# Side-chain requirements of a minibinder against a CutC homolog

An exposed β-strand poses a particular chemical problem for a binder. Its backbone offers hydrogen bonds to almost any partner strand, so recognition must also draw on the surrounding side chains, which mix hydrophobic surface with charge. The site examined here, on a homolog of the copper homeostasis protein CutC from Gammaproteobacteria, combined such a strand with a neighbouring helix and loops.

Target sequence: MSYQLEVCIDNIESLAYAIAGGATRIELCSSLALGGLTPNAGLIKQAVQSSSIPIYVMIRPRQGDFLYDCDDVEIMAEDIRTASKYGAQGSCSDF

Starting sequence of the 83-residue minibinder: VFIIRFKMKGAPPPYELDAKGIPSKIAKYLVRYLIKKAERNELKEGIIKPEEIPGLSEENKKILSKHPLYLRPSPYRDLFNNQ

Modelled complex:
């Protein structure tokens, strides 16, 4: 393979279209129109079950700046474990 | 809404395309188009011309004409999986 093509999506319908076009990996988010947040566990589970390519899960617990406090970090850590539980990989794209 | 981030092996900077307001079904055709452009070494910064995308319906071409997409070097993110 001579290319890497990631499609960032926030719904299952987009996953199928991205794969059909030739995407090599997915970044899965919630509310992508608002900059993207961590998707819920149901979306993660369904995306991994439906995908023939790797799923990377955006780990972003809230809108606003990226100056995360201890509570934010604890939420992020749990969300990373959830993504791993369902066979995806958590990604903190702004670290 | 979807975002496409693209890097060819050995090519200079990765490219990014933010498809705000574009139906998800168009993603398939955009991804194929970008891959073919890159394989021909024709990928460059600029507005995507809907008439150059194979397989688009007239309805989808009209959508892309009303919502022009701009392909730009990606300033905010590298593809992590190629490392």
């Amino acid at each position: 393979m001579s290319y890497q093509l990631e499609v960032c999506i926030d719904n299952i319908e987009s996953l199928a279209y991205a794969i059909a076009g030739g995407a090599t990996r997915i970044e899965l988010c919630s509310s992508l129109a608002l900059g993207g947040l961590t998707p819920n566990a149901g979306l993660i589970k369904q995306a991994v079950q439906s995908s023939s390519i790797p799923i990377y899960v955006m780990i972003r617990p809230r809108q606003g700046d990226f100056l995360y406090d201890c509570d934010d970090v604890e939420i992020m850590a749990e969300d990373i474990r959830t993504a791993s539980k369902y066979g995806a990989q958590g990604s903190c794209s702004d670290f | 809404v979807f975002i496409i981030r693209f890097k060819m092996k050995g090519a200079p900077p990765p490219y990014e395309l933010d498809a705000k307001g574009i139906p998800s079904k168009i993603a398939k055709y955009l991804v194929r188009y970008l891959i073919k452009k890159a394989e021909r070494n024709e990928l460059k910064e600029g507005i995507i011309k809907p008439e150059e995308i194979p397989g688009l319906s007239e309805e989808n071409k009209k959508i892309l004409s009303k919502h022009p997409l701009y392909l730009r070097p990606s300033p905010y993110r590298d593809l992590f999986n190629n490392q």

In the starting model, the binder's first strand and the loop after it paired with the backbone of target S2, Q4, E6 and C8. Its first helix lay across target S14, Y17, A20 and G21 and reached target Y3 and L5. All structures and effects described here, whether gains, losses or neither, were computed rather than measured. Each trial mutated the best design so far, the incumbent, and was compared with it.

## The helix face and the adjoining strand

The first trial, I35→V, shortened a binder helix residue that rested against target Y3, L5 and G22. The variant was predicted to bind more weakly. Valine reached only Y3, and although contacts appeared elsewhere, including a backbone hydrogen bond from binder R32 to target G21, the missing methyl group probably left this hydrophobic patch underfilled.

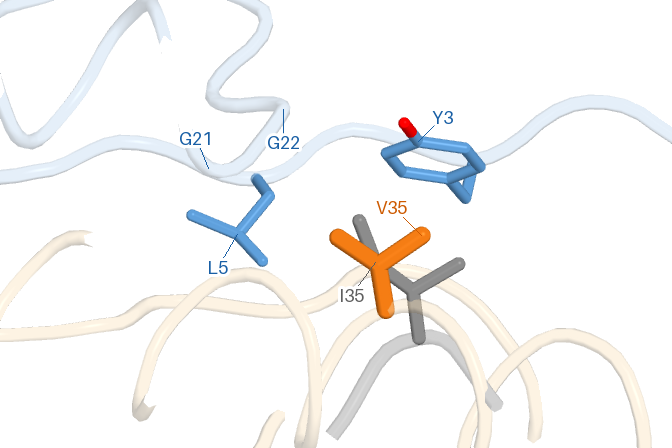
I35→V beside target Y3, L5, G21 and G22, with the old side chain in gray, the new one in orange and target residues in blue. Each close-up shows one of several predicted models, with close polar atoms joined by dashes; the text counts only contacts that most of the models share.

F6→V/K25→R altered both strand and helix, where binder F6 touched target Y3 and L5 and binder K25 lay against target Y17. The calculation favored the pair, and it became the incumbent. V6 retained only L5, the new arginine stayed on Y17, and binder F80 gained contact with the target's own R25. A flat guanidinium group may suit the tyrosine ring better than an amine does, but neither mutation was tested alone.

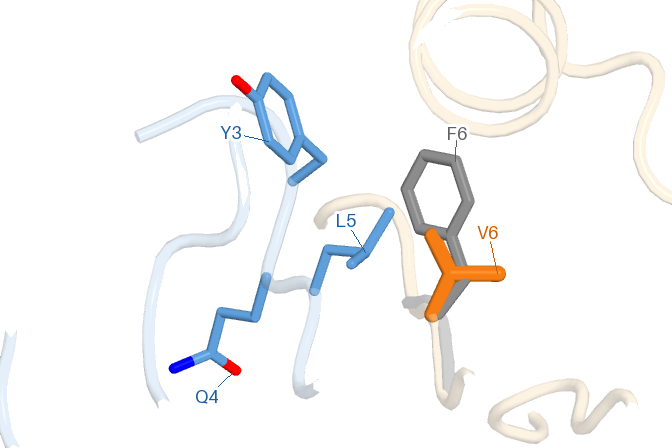
F6→V shown with target Y3, Q4 and L5.

R25→F then replaced the binder arginine on target Y17 with an aromatic residue. The modelled interaction became much weaker. Phenylalanine made no lasting contact with the target, suggesting that a rigid ring could not reproduce the reach or the cation–π attraction of a long, basic side chain.

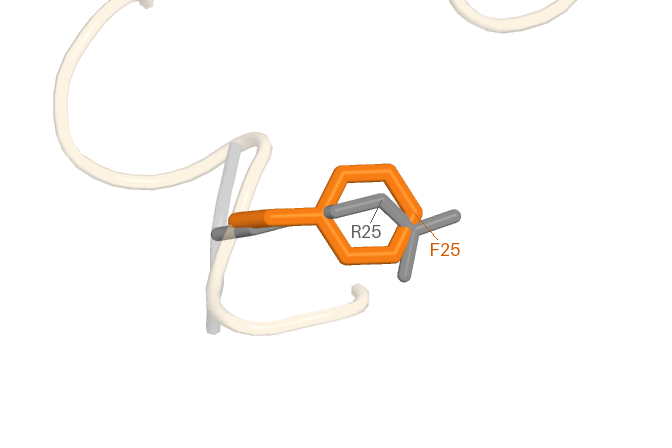
R25→F, with the earlier binder superimposed on the new pose and no target residue near enough to draw.

Further along the helix, E39→F changed a binder glutamate that leaned on target Y3. The calculation strongly disfavored it. The variant could not be placed reliably on the target, so no contacts were available to explain why an aromatic ring did so poorly near a tyrosine.

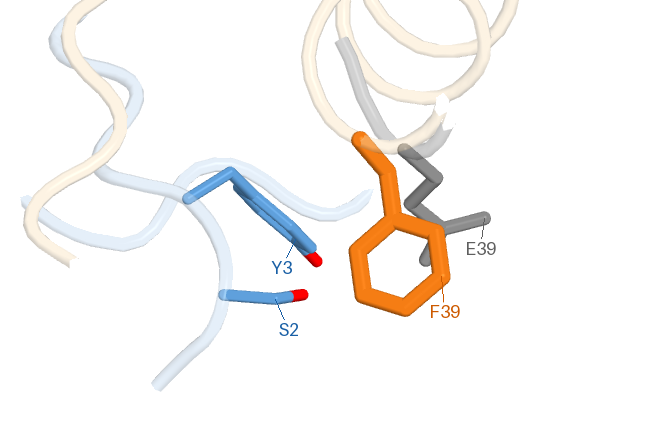
E39→F superimposed on the earlier pose, beside target S2 and Y3.

## The paired strand and its hydrophobic flank

V1→G removed the binder's N-terminal side chain, which touched target L32. This variant was predicted to bind more tightly and was carried forward. Glycine only grazed target C8, D10, S14 and L32, while binder K20 came to rest on L32 and binder I3 lost its packing against C8. A smaller, more flexible terminus may have let its neighbours settle more comfortably.

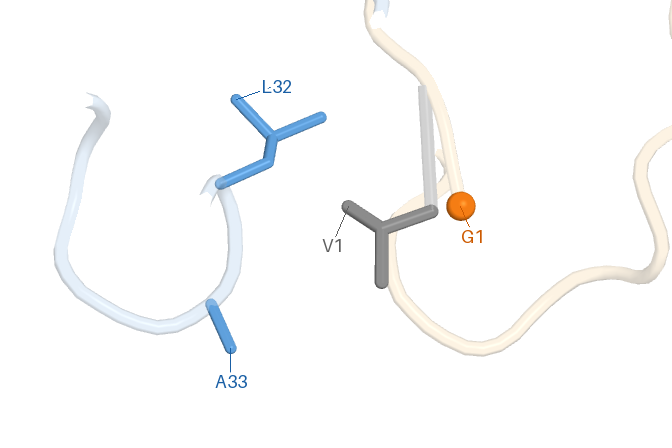
V1→G near target L32 and A33.

I3→V trimmed a binder strand residue that hydrogen-bonded to the backbone of target C8 and touched target L32. The mutation was predicted to be tolerated, without benefit, and the incumbent stayed. Valine preserved both interactions, as might be expected of another β-branched residue well suited to a strand.

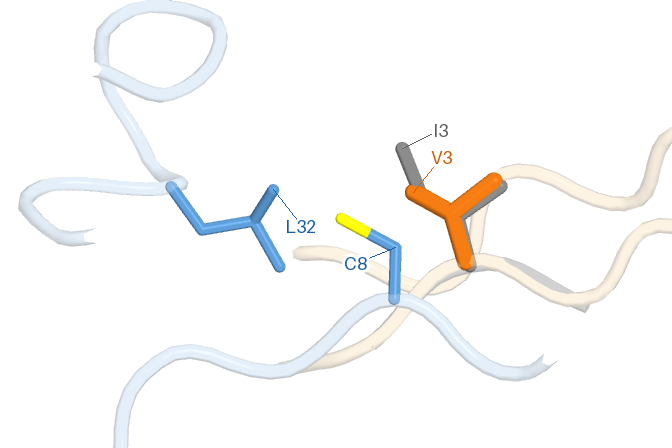
I3→V beside target C8 and L32.

The next trial combined F2→S/R5→F. Binder F2 rested on target V7, while binder R5 paired with the backbone of target E6 and formed salt bridges to target E6 and E27. The variant was predicted to bind much more weakly, and it yielded no dependable model of the complex. Losing hydrophobic cover and removing the glutamates' counter-charge were both plausible causes, which this trial could not separate.

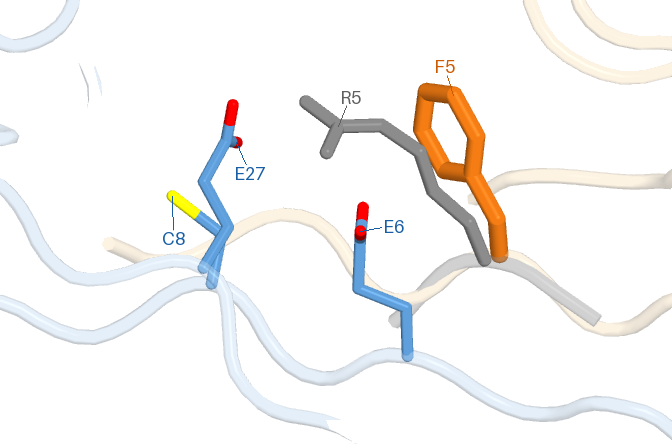
R5→F overlaid on the earlier pose, with target E6, C8 and E27.

I35→F returned to the binder isoleucine lying on target Y3, L5 and G22, this time enlarging it. The mutation was predicted to be severely damaging. The ring kept Y3 and L5 but lost G22. Together with the valine result, this suggested a space fitted to isoleucine, in which shape mattered more than added hydrophobic area.

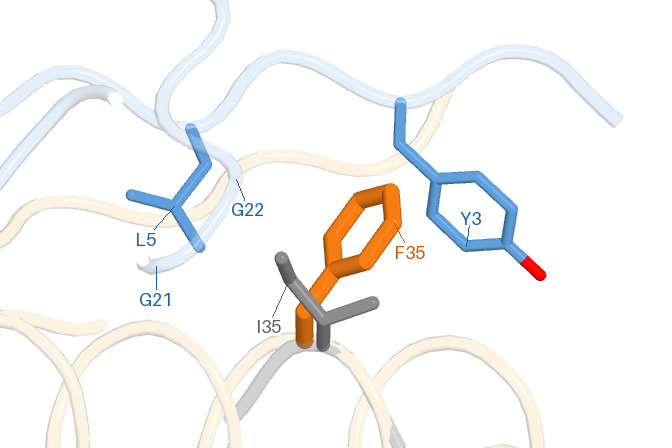
I35→F among target Y3, L5, G21 and G22.

K7→L/Y76→N changed a binder strand residue paired with the backbone of target Q4 and a binder loop residue touching target F95. The modelled interaction weakened. L7 kept the backbone pairing, but N76 made no steady contact, and binder F80 left target E6 and R25. Binder R77 gained a salt bridge to target E6 while approaching the like charge of target R25. Disturbance of the loop may have been responsible, although a cost from the leucine could not be excluded.

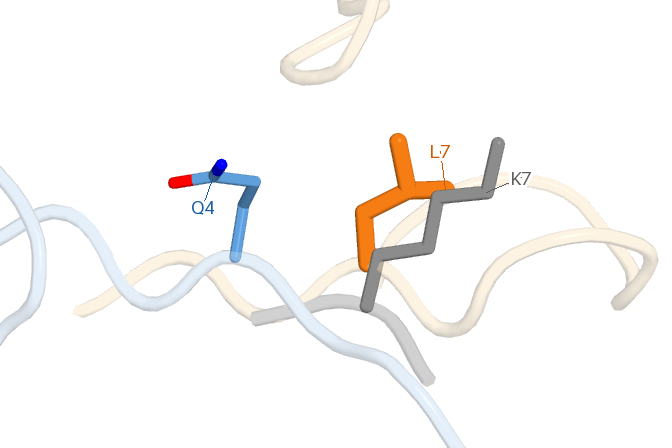
K7→L next to target Q4.

At the end of the strand, M8→G deleted a binder side chain that only brushed target S2 and Y3. Predicted binding was essentially unchanged, and methionine was retained. Glycine made the same marginal contacts, implying that the side chain contributed little in this background.

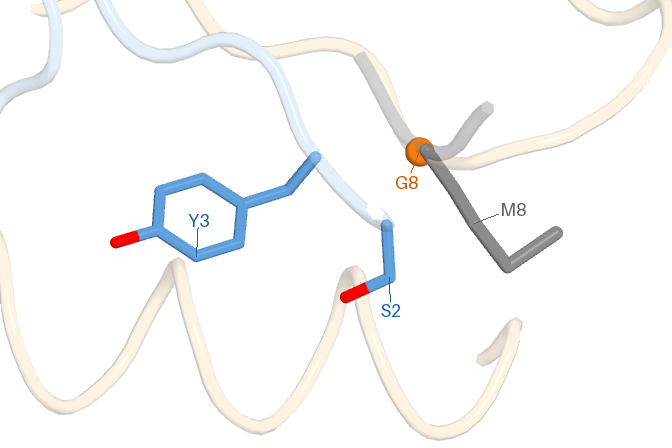
M8→G alongside target S2 and Y3.

## Around the target helix and the neighbouring strand

K28→M removed the charge from a binder helix residue lying against target A20 and G21. The calculation was indifferent, and the mutation was not adopted. Methionine kept those contacts and added target Y17, while binder K9 lost its packing on target S2. The position seemed to act through its aliphatic length, which either residue could supply.

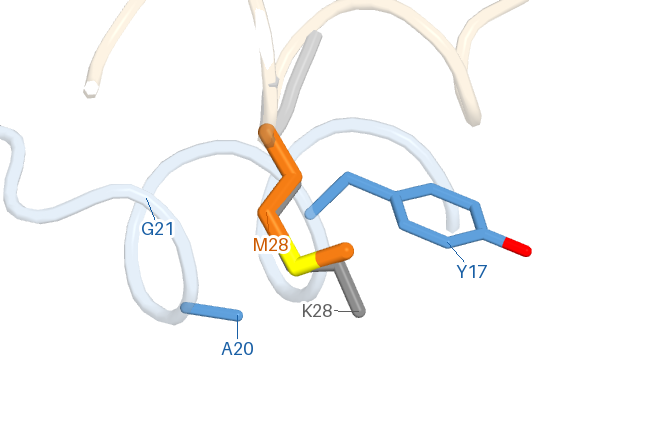
K28→M facing target Y17, A20 and G21.

L34→R introduced a charge at a binder helix position in only glancing contact with target L5. The variant was strongly disfavored by the calculation, and its position on the target was uncertain. So slight a contact hardly explained the result. The leucine may instead have supported the binder's own fold, where a buried arginine would be costly.

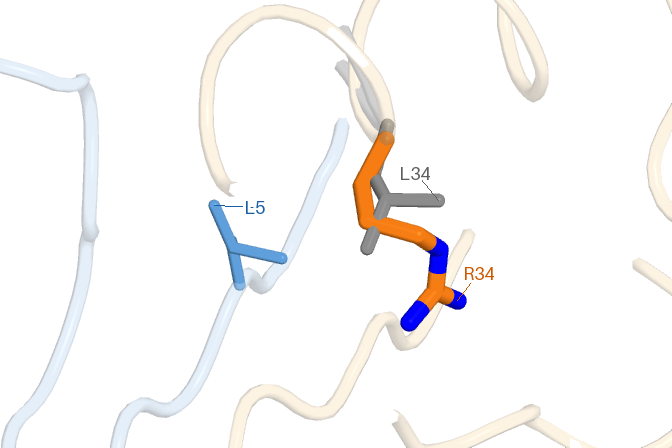
L34→R near target L5.

R25→E reversed the charge of the binder residue resting on target Y17. The modelled interaction became far weaker, and no well-defined complex emerged. Lysine and arginine had both engaged the tyrosine, whereas neither phenylalanine nor glutamate gave a dependable contact, a pattern consistent with a preference for a long cation beside the electron-rich ring.

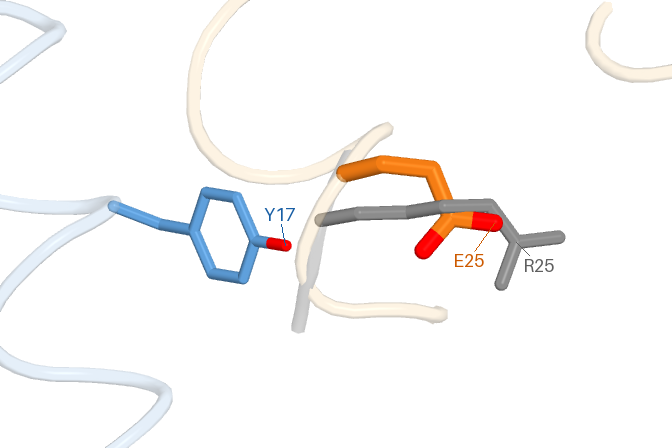
R25→E placed on the earlier pose, with target Y17.

F2→W enlarged the binder ring that sat on target V7. This was predicted to be highly damaging. Tryptophan still touched V7, so the contacts did not account for the loss, although the bulkier indole may have fitted poorly into the space that phenylalanine occupied.

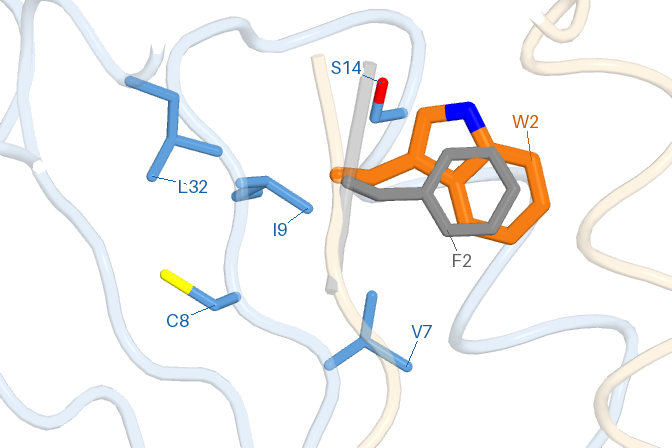
F2→W with target V7, C8, I9, S14 and L32.

R32→K exchanged basic residues where the binder helix donated a hydrogen bond to the backbone of target A20 and touched target G21. The variant was predicted to bind about as tightly as the incumbent, which was kept. Lysine held G21 without the hydrogen bond, and binder Y76 gained contact with target S93. The bond was apparently either dispensable or compensated.

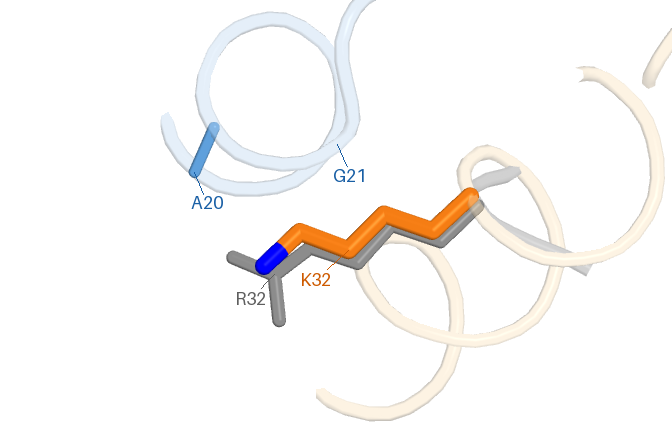
R32→K beside target A20 and G21.

## The binder's C-terminal loop and the target's N-terminal strand

F80→Y added a hydroxyl to a binder loop residue that by now lay against target Q4, L5, E6 and R25. The mutation was predicted to be tolerated and was not carried forward. Tyrosine nevertheless made no persistent target contact, suggesting that this particular loop arrangement added little.

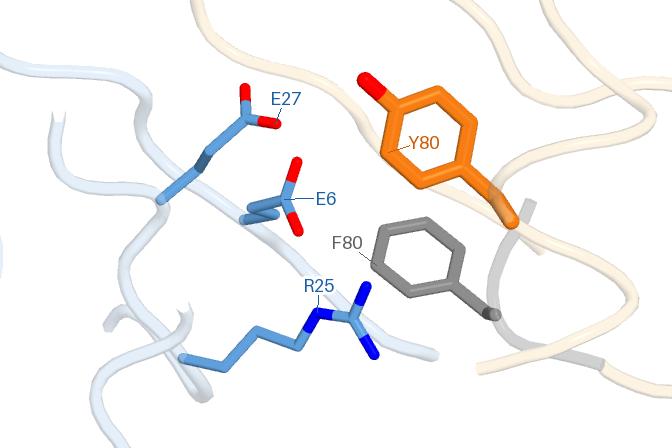
F80→Y with target E6, R25 and E27, the earlier binder superimposed on the new pose.

E39→A truncated the binder glutamate, which in this incumbent only skimmed target M1 and Y3. The variant was predicted to bind far more weakly. Alanine had no stable contact, and binder F80 withdrew from target E6 and R25. Since both a large and a small nonpolar replacement had fared badly, the carboxylate may have mattered for the binder's conformation or electrostatics, a role that its direct contacts did not reveal.

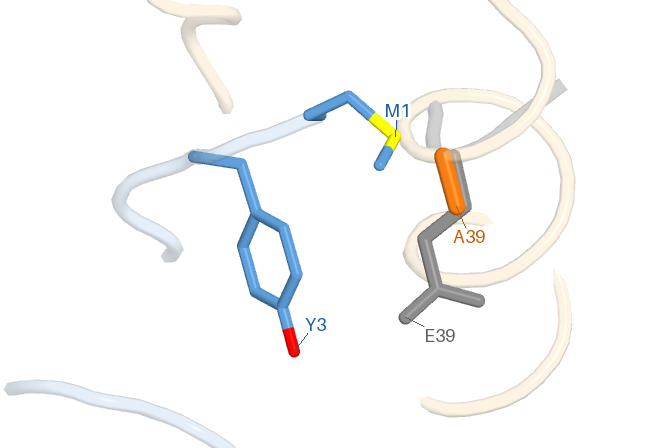
E39→A near target M1 and Y3.

K7→Q placed a neutral amide on the binder strand where it paired with target Q4. The mutation was predicted to be advantageous and entered the incumbent. The backbone pairing persisted while the loop contacts shifted: binder R77 formed a salt bridge with target E27, binder L79 met target Q4 and E6, and binder F80 left target E6 and R25. The benefit may therefore have been indirect, with glutamine accommodating a better loop position.

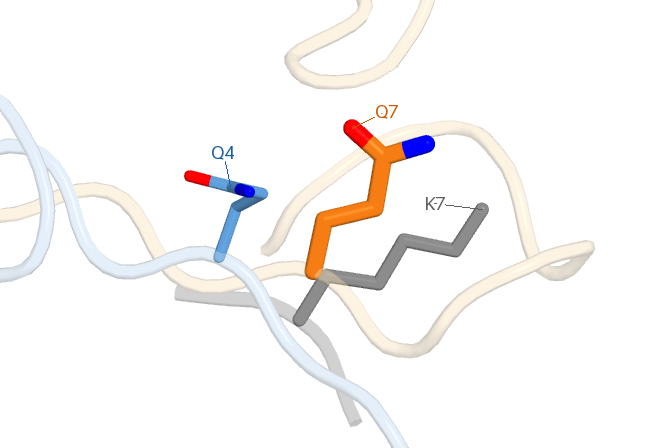
K7→Q opposite target Q4.

I3→M/Q7→R changed binder strand residues that hydrogen-bonded to the backbones of target C8 and Q4, respectively. The modelled interaction weakened greatly. The pairing survived and M3 touched target L32, but binder M8, L79 and F80 lost contact with target M1, Q4 and Y3, respectively. Loss of β-branching at position 3 or the return of a positive charge at position 7 could have contributed, and neither was isolated.

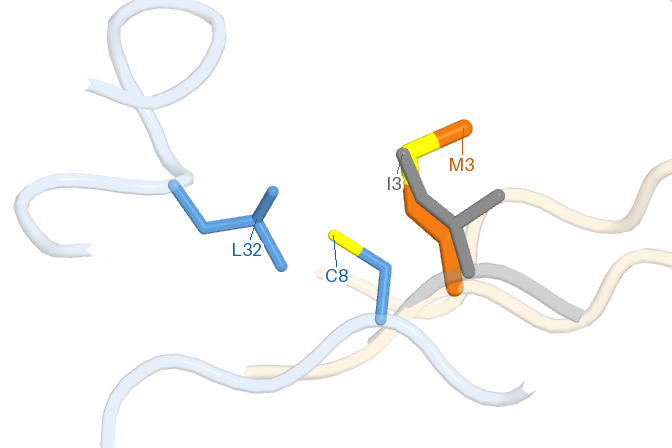
I3→M shown with target C8 and L32.

## The interface as a whole

The best design overall carried V1→G/F6→V/K7→Q/K25→R. It was predicted to bind much more tightly than the starting design, and its interface was modelled with confidence.

Final sequence: GFIIRVQMKGAPPPYELDAKGIPSRIAKYLVRYLIKKAERNELKEGIIKPEEIPGLSEENKKILSKHPLYLRPSPYRDLFNNQ

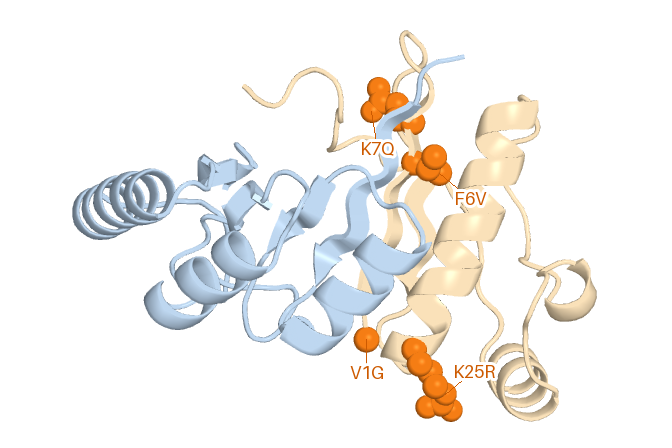
The final complex, with the target in pale blue, the binder in pale orange and the side chains that differ from the start as orange spheres.

The predictions favored a binder whose positions 3, 5, 7 and 9 paired with the target backbone, supported by hydrophobic side chains of moderate size: F2 on target V7, and I4 and V6 on target L5. Binder R5 supplied positive charge to target E6 and E27, although it was never mutated alone. The preferred strand also had glycine ahead of it at position 1, isoleucine or valine at 3 and neutral, polar glutamine at 7. On the binder helix, the calculations favored a long cation at 25 against target Y17 and isoleucine at 35 against target Y3, L5 and G22. They also favored keeping binder L34 and E39, despite their scant contact with the target.

Binder positions 8, 28, 32 and 80 accepted the replacements tried. The predictions argued against tryptophan at 2, phenylalanine or glutamate at 25, arginine at 34, valine or phenylalanine at 35 and nonpolar residues at 39, as well as the pairs F2→S/R5→F, K7→L/Y76→N and I3→M/Q7→R. Intact backbone pairing was not sufficient for a strong modelled interaction, which also depended on the size, shape and charge of the side chains around it.